# Reading a nanobody interface on a Streptomyces SseB-domain protein

A leucine on a beta strand is the landmark of this binding site. One nanobody loop leans on its side chain, while another forms hydrogen bonds with the backbone on either side of it. It belongs to our target, an SseB protein N-terminal domain-containing protein from Streptomyces.

Target sequence: MGLTEQIASYREGRGDPARLVGEFRRTTLLVPLTNTDVDVDAERPFVAAGGLMSAVSGGIRWLYAFTDEEALARFACARGEDGREWPYLAMLGARLLDAVVPMSDRPAGVAVNVADGDGSMLFPPVAGIVPDAFAVDVDPGADGGHGAVA

Starting nanobody, a VHH of 124 residues: QVQLQESGGGLVQPGGSLRLSCAASGFTLRNSAMSWVRQAPGEGREWVSGIFSLLDLTDYADSVKGRFTIARDNVKNTLYLLMDSLKSDDTAVYYCAKSPKRHQSLDSLDLDSWGQGTQVTVSS

Folding the sequences together gives this model.
Amino acid sequence: MGLTEQIASYREGRGDPARLVGEFRRTTLLVPLTNTDVDVDAERPFVAAGGLMSAVSGGIRWLYAFTDEEALARFACARGEDGREWPYLAMLGARLLDAVVPMSDRPAGVAVNVADGDGSMLFPPVAGIVPDAFAVDVDPGADGGHGAVA
Amino acid sequence: QVQLQESGGGLVQPGGSLRLSCAASGFTLRNSAMSWVRQAPGEGREWVSGIFSLLDLTDYADSVKGRFTIARDNVKNTLYLLMDSLKSDDTAVYYCAKSPKRHQSLDSLDLDSWGQGTQVTVSS
């Protein structure tokens, strides 16, 4: 009953969102590092060279994370970088949510196994996933989002 | 060539404090996951603390949490371990060590470069 099995169950309509998040938190994830040769902004180490790989979409920073080296290798292949081992930092999903997400300059979530189609999953910056202080749907002063966690 | 040199060990009484230093050369501390590891006489190596300097992300073994602090000076390329409230159980040789560049971790003994160690002795 690893994270990939919970993702599969969730996508087939058998999943419990809280159980999925719980499994994420207990899973050691491989977080790819960016190009370590360039220090672009020392005042923002989250985006500096040697930091964690991420992409910004819709105002949200999506941290990439992979369940194993094979999933990371599929991502590298999809980007045309097959044949190279990407350097990574291994950490618990809980550390990523509770310690790393708060360091972001904007709301941040985690994108797991993005090269795996139906095996991929987004963990957005919402209550129940990230600490409330960093969730976009906690006490926003206006109507928040309407969707379920996907 | 990666080189690590520890210093700052010594003899202290229980409840005392020490600061260990680890001078690093041949790589940039800022972009590396680094650890302190200790080995008591007749025992295996025990991971103590780790840091990924770029994110200032730190971790500690339960046996030292709240008493030890890992720190670094990226300009001097030097890692530190600030040890407070020392106990006789903390007596050991302390090593600084570096994670492999490609497979970094904060709480693993999978470390590819090691210093020679510095002795800490807590005498009751």

All structures and binding changes here are computed, and none is confirmed by experiment. Numbering runs sequentially along each chain, with no antibody scheme applied.

The landmark is target Leu89. At the start, the binder's CDR2 loop meets it through Phe52, with Leu54, Leu55 and Leu57 covering the largely nonpolar surface nearby. In CDR3, Arg102 and Gln104 pair their backbones with the target strand from Tyr88 to Ala90. Every substitution is in the binder, and each mutant is compared with the parent sequence, the best design up to that point.

## The strand edge and its neighbouring patch

Is p.Arg102Tyr affinity-enhancing, affinity-reducing or affinity-neutral?

Prediction: affinity-enhancing. Tyrosine gives up arginine's hydrogen bond to the backbone of target Glu85, but still touches that residue and keeps the backbone pairing with target Tyr88. It also meets target Pro87, while binder Leu55 gains contact with target Met103. The added nonpolar contact may explain the gain, and this mutant becomes the parent sequence.

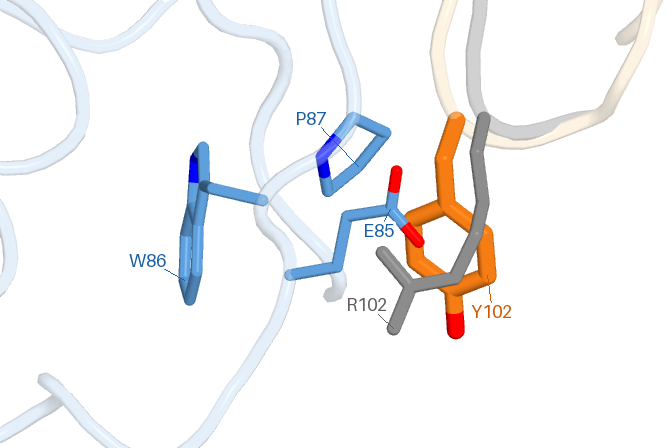
The p.Arg102Tyr substitution, with the old side chain gray, the new one orange, and target Glu85, Trp86 and Pro87 blue. Only one of the repeated predictions is pictured each time, with dashes for its possible hydrogen bonds; the text counts only contacts that most of the models share.

In which direction does p.Leu55Ile/p.His103Arg/p.Ser105Ala push binding?

Prediction: sharply downward. In the parent sequence, Leu55 nestles among target Phe46, Leu52, Val100 and Met103, His103 rests on target Tyr88, and Ser105 grazes the strand. The mutant cannot be placed reliably, so its contacts offer no explanation.

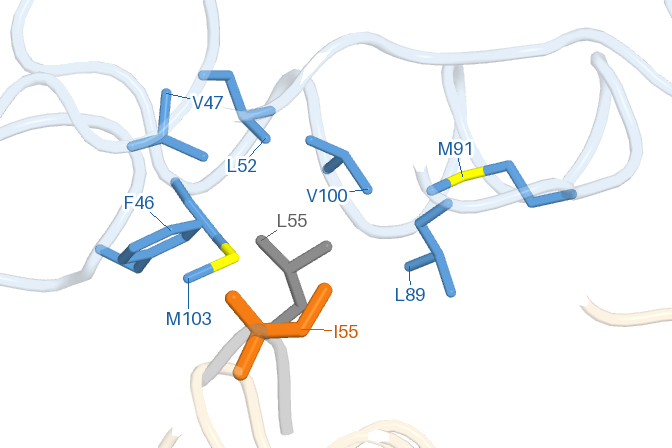
The p.Leu55Ile substitution overlaid on the parent pose, near target Phe46, Leu52, Val100 and Met103.

Is p.Ala33Leu/p.Leu57Met the better binder?

Prediction: no, far worse. Binder Ala33, in CDR1, brushes target Leu89, and Leu57 lies against target Met91. Both replacements are longer and might crowd the interface, but there is no dependable model to check this against.

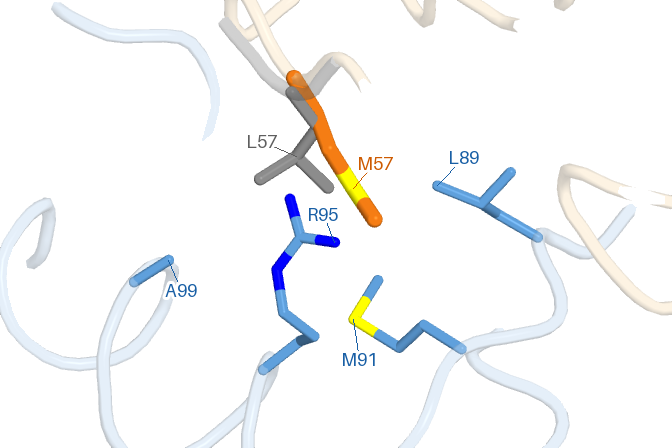
The p.Leu57Met substitution overlaid on the parent pose, near target Met91 and Arg95.

Does p.Leu55Ile alone do anything to binding?

Prediction: yes, it weakens it greatly. Leucine's fit in the hydrophobic patch gives way to an uncertain placement of the binder. Isoleucine branches closer to the backbone, a shape that seems unwelcome in this particular parent sequence.

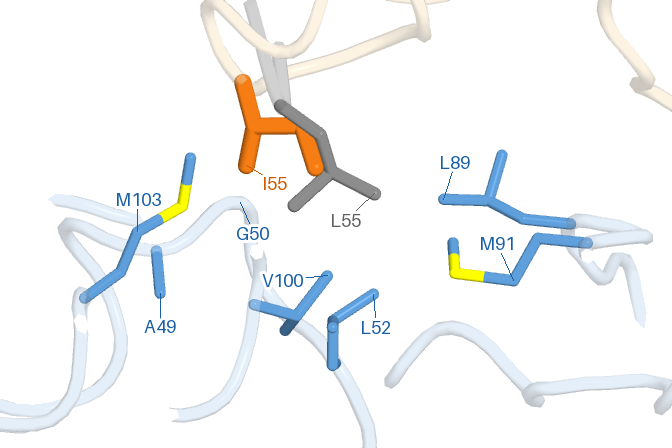
The p.Leu55Ile substitution with target Leu52, Val100 and Met103.

If we swap in p.Gln104Val, does the binder hold on any differently?

Prediction: yes, it loses much of its hold. Gln104 lies over target Leu89 and makes backbone hydrogen bonds to target Tyr88 and Ala90. Valine generally suits strands, yet no convincing complex emerges, so a short, branched side chain may fit poorly here.

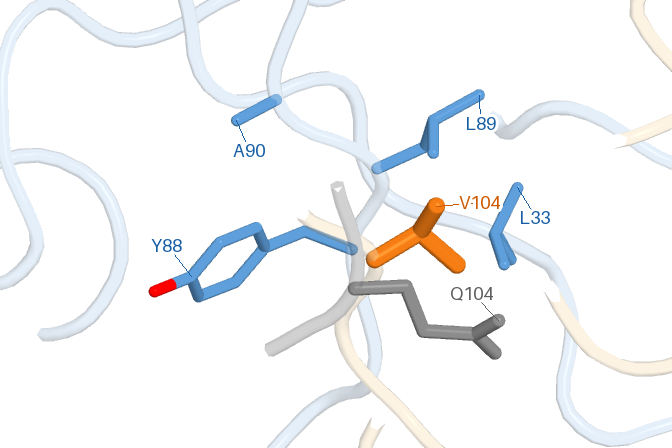
The p.Gln104Val substitution overlaid on the parent pose, beside target Tyr88, Leu89 and Ala90.

## The loops around target Leu89

How should we categorise p.Ala33Val/p.Tyr102Met/p.His103Trp?

Prediction: strongly affinity-reducing. The mutant replaces the rings that meet target Pro87 and Tyr88 and adds bulk near target Leu89. Its bound position is unresolved, and no single substitution can take the blame.

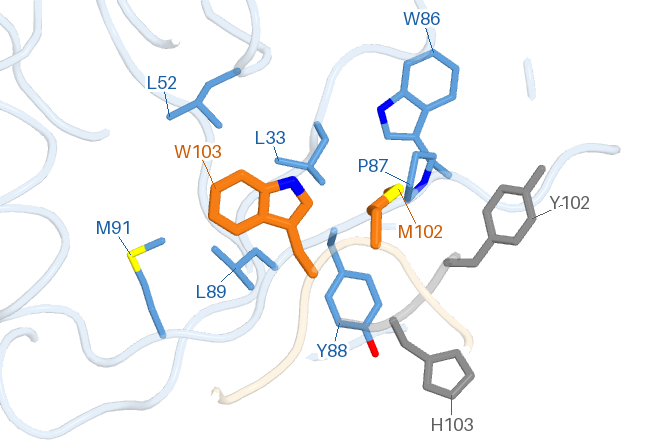
The p.Tyr102Met/p.His103Trp substitutions overlaid on the parent pose, with target Trp86, Pro87 and Tyr88.

Which way does p.Ala33Lys/p.Phe52Leu move binding?

Prediction: steeply downward. Binder Phe52 spans target Leu33 and Leu89. Removing its ring while putting a charge beside these leucines could spoil a nonpolar contact, though the new geometry is too uncertain to say.

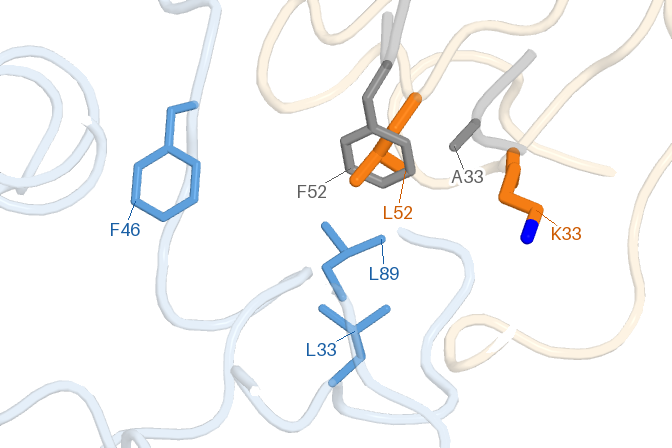
The p.Ala33Lys/p.Phe52Leu substitutions with target Leu33, Phe46 and Leu89.

Does p.Leu57Thr make a better binder?

Prediction: no, a far worse one. Threonine is shorter and more polar than leucine, so it may fail to cover target Met91. The mutant has no trustworthy pose.

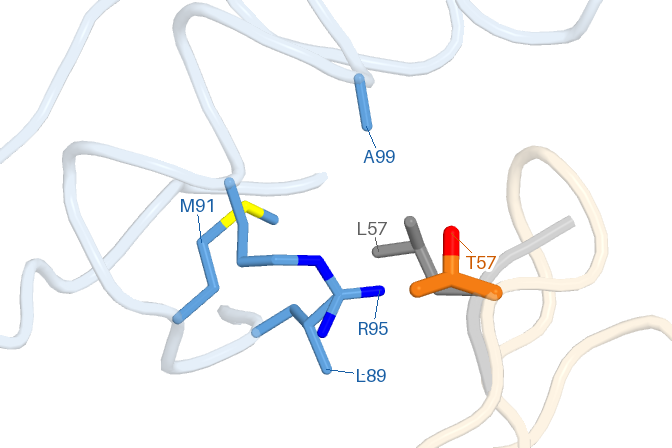
The p.Leu57Thr substitution overlaid on the parent pose, near target Met91 and Arg95.

Does p.Ala33Thr/p.Leu54Lys/p.Leu57Val affect binding at all?

Prediction: yes, it weakens it. Binder Leu54 and Leu57 contact target Phe46 and Met91 respectively, and Ala33 skims target Leu89. Added polarity and shorter reach plausibly suit these greasy partners less well, but the new contacts remain unclear.

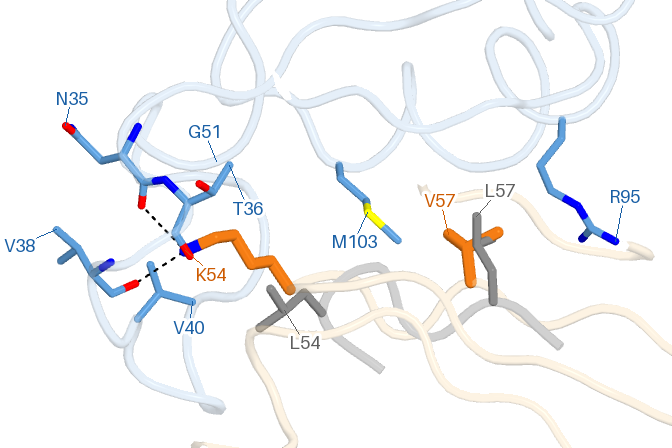
The p.Leu54Lys/p.Leu57Val substitutions with target Thr36, Gly51, Arg95 and Met103.

## CDR3, the target glutamates and the CDR2 flank

With p.Leu54Glu/p.Tyr102His/p.His103Thr swapped in, does the grip change?

Prediction: yes, it loosens greatly. A negative charge replaces the leucine beside target Phe46, and smaller side chains replace those against target Glu85, Pro87 and Tyr88. Any of these could matter, and modelling settles on no clear arrangement.

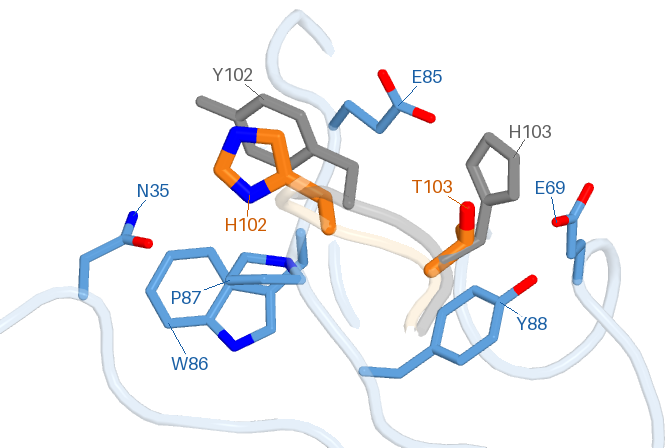
The p.Tyr102His/p.His103Thr substitutions overlaid on the parent pose, with target Glu69, Glu85, Pro87 and Tyr88.

Is p.Leu55Ile/p.Tyr102Arg/p.His103Arg affinity-enhancing, affinity-reducing or affinity-neutral?

Prediction: affinity-enhancing. Arg102 loses tyrosine's contact with target Pro87 but keeps the backbone pairing and forms salt bridges with target Glu69 and Glu85, which the starting arginine lacks. Arg103 stays against target Tyr88 and adds a hydrogen bond to it. Ile55 retains target Phe46, Leu52 and Met103 but lets go of Val100.

Matching positive charge to the acidic patch is a plausible benefit, although no substitution is isolated. Context clearly matters, since Ile55 fares badly in both earlier mutants carrying it with Tyr102, one of which also has Arg103. All three substitutions enter the parent sequence.

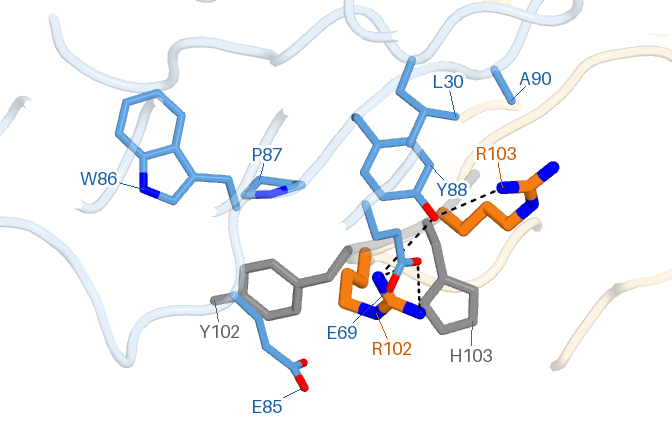
The p.Tyr102Arg/p.His103Arg substitutions with target Glu69, Glu85 and Tyr88.

Is p.Phe52Arg/p.Leu57Ile/p.Arg102Gln the better binder?

Prediction: no, much worse. Glutamine cannot make the salt bridges of Arg102, and position 52 acquires a charge beside target Leu33 and Leu89. Binder Leu57, now against target Val100 and Met103, changes shape too. Without a credible pose, all three remain suspects.

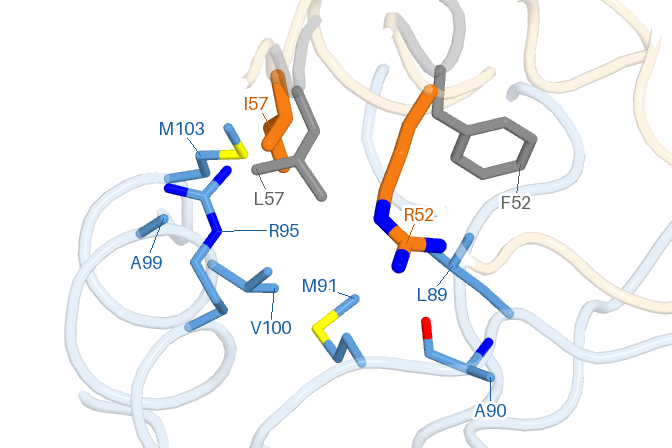
The p.Phe52Arg/p.Leu57Ile substitutions overlaid on the parent pose, with target Leu89, Val100 and Met103.

Does p.Arg103His/p.Gln104Met do anything to binding?

Prediction: yes, it weakens it severely. Met104 keeps the strand pairing and adds contact with target Leu33, while binder Leu54 and Leu106 reach target Gly50 and Leu89 respectively. However, His103 lacks the hydrogen bond to target Tyr88, and Arg102 loses its salt bridge with target Glu69. These polar losses may outweigh the extra packing.

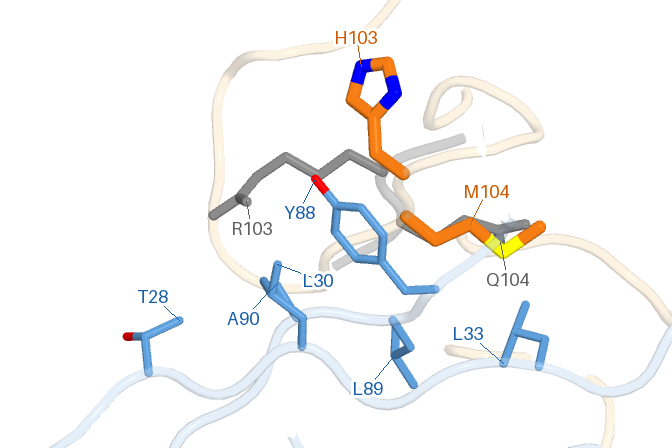
The p.Arg103His/p.Gln104Met substitutions with target Leu33, Tyr88, Leu89 and Ala90.

## Across the face from target Leu33 to Arg95

If we swap in p.Ala33Val, does the binder hold on any differently?

Prediction: yes, it loses hold. Alanine has no steady target contact in this parent sequence, and valine only just reaches target Leu89. That faint touch does not explain the decline.

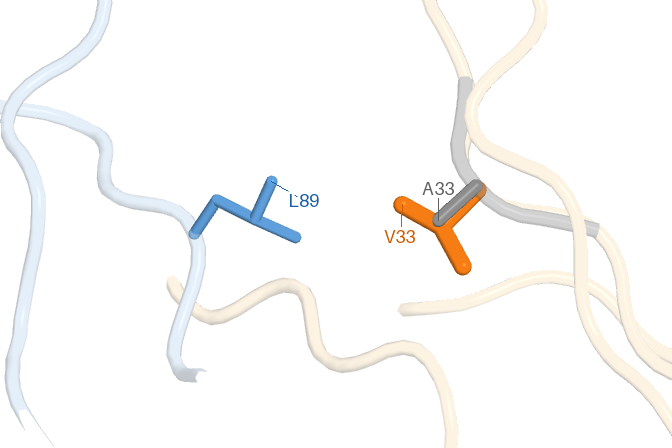
The p.Ala33Val substitution beside target Leu89.

How should we categorise p.Phe52Trp/p.Asp59Thr?

Prediction: affinity-enhancing. Trp52 preserves the contacts with target Leu33 and Leu89 and adds a hydrogen bond to the backbone of target Gly50, something a phenyl ring cannot donate. Thr59 settles against target Arg95, which aspartate only grazes.

Binder Leu54 and Ile55 also gain target Gly50, and Leu57 gains target Arg95. In exchange, Ile55 leaves target Leu52, and hydrogen bonds disappear between the binder's Thr58 backbone and target Arg95, and between Arg103 and target Tyr88. CDR2 may fit more snugly overall, through either substitution or both. Both join the parent sequence.

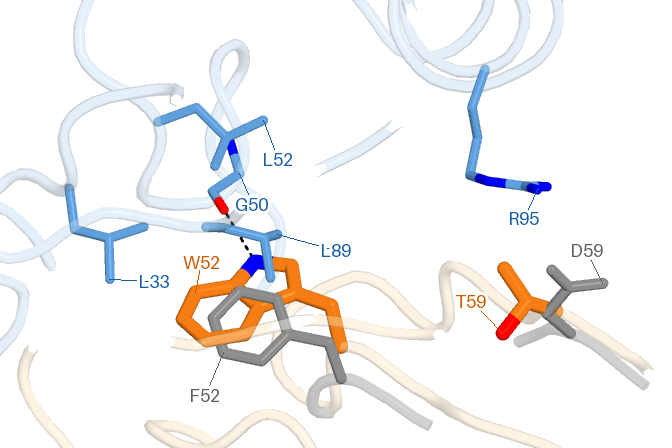
The p.Phe52Trp/p.Asp59Thr substitutions with target Leu33, Gly50, Leu89 and Arg95.

In which direction does p.Leu57His/p.Arg103Lys push binding?

Prediction: far downward. Leu57 now sits among target Met91, Arg95 and Val100, where a polar ring may fit poorly. Lysine keeps the charge of Arg103 but lacks its flat tip, which could matter beside target Tyr88. The mutant's placement is too doubtful to test either idea.

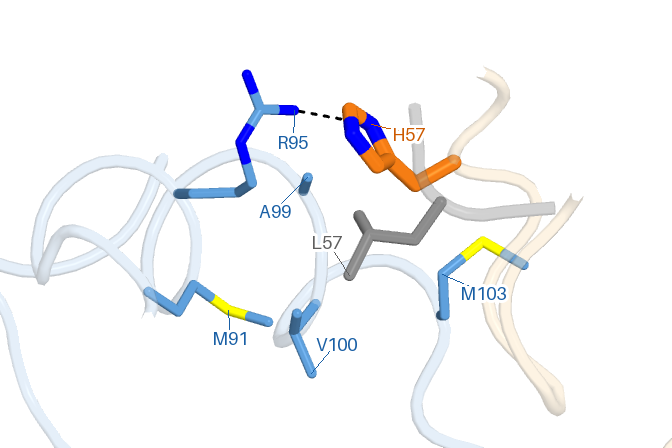
The p.Leu57His substitution with target Met91, Arg95 and Val100.

Does p.Gln104Arg make a better binder?

Prediction: no, a far worse one. Arginine keeps target Leu89 and reaches target Leu33, but the pose shifts, and its backbone bonds to target Ala90 without Tyr88. Binder Ile55 loses target Gly50 and Met103, and Leu57 loses target Met91. A change in CDR3 thus appears to unseat CDR2.

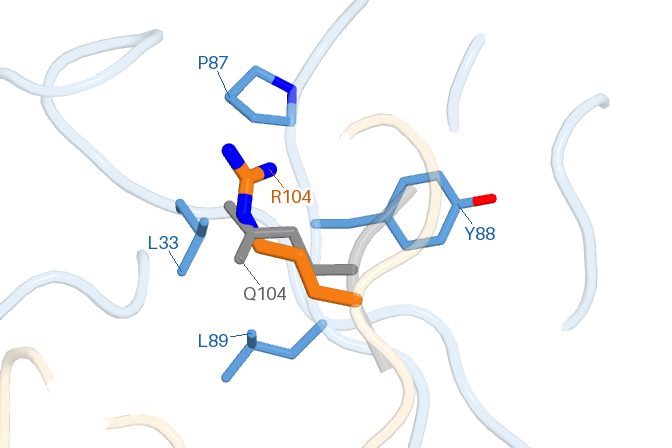
The p.Gln104Arg substitution with target Leu33, Pro87, Tyr88 and Leu89.

## The whole interface

The best-ranked sequence overall: QVQLQESGGGLVQPGGSLRLSCAASGFTLRNSAMSWVRQAPGEGREWVSGIWSLIDLTTYADSVKGRFTIARDNVKNTLYLLMDSLKSDDTAVYYCAKSPKRRQSLDSLDLDSWGQGTQVTVSS

It differs from the start by p.Phe52Trp/p.Leu55Ile/p.Asp59Thr/p.His103Arg and is predicted to bind far better, with moderate confidence in the modelled interface.

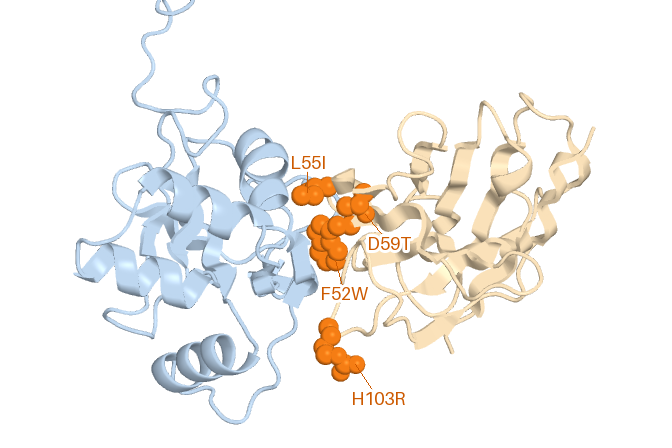
The final complex, with the target pale blue, the binder pale orange and side chains that differ from the start as orange spheres.

In CDR3, the predictions favor backbone pairing with target Tyr88 and Ala90, with glutamine at binder position 104 in preference to valine or arginine. They favor arginines at 102 and 103 in the company of Ile55, the first bridging target Glu69 and Glu85 and the second lying against target Tyr88.

In CDR2, they favor an aromatic residue at 52 over target Leu33 and Leu89, best as tryptophan combined with Thr59. Positions 54, 55 and 57 do best as hydrophobic residues, with leucine at 54 and 57 and the choice at 55 depending on the rest of the sequence. They argue against enlarging binder Ala33, putting polar or charged groups on the hydrophobic patch, and gaining side-chain contact at the expense of the strand pairing or salt bridges.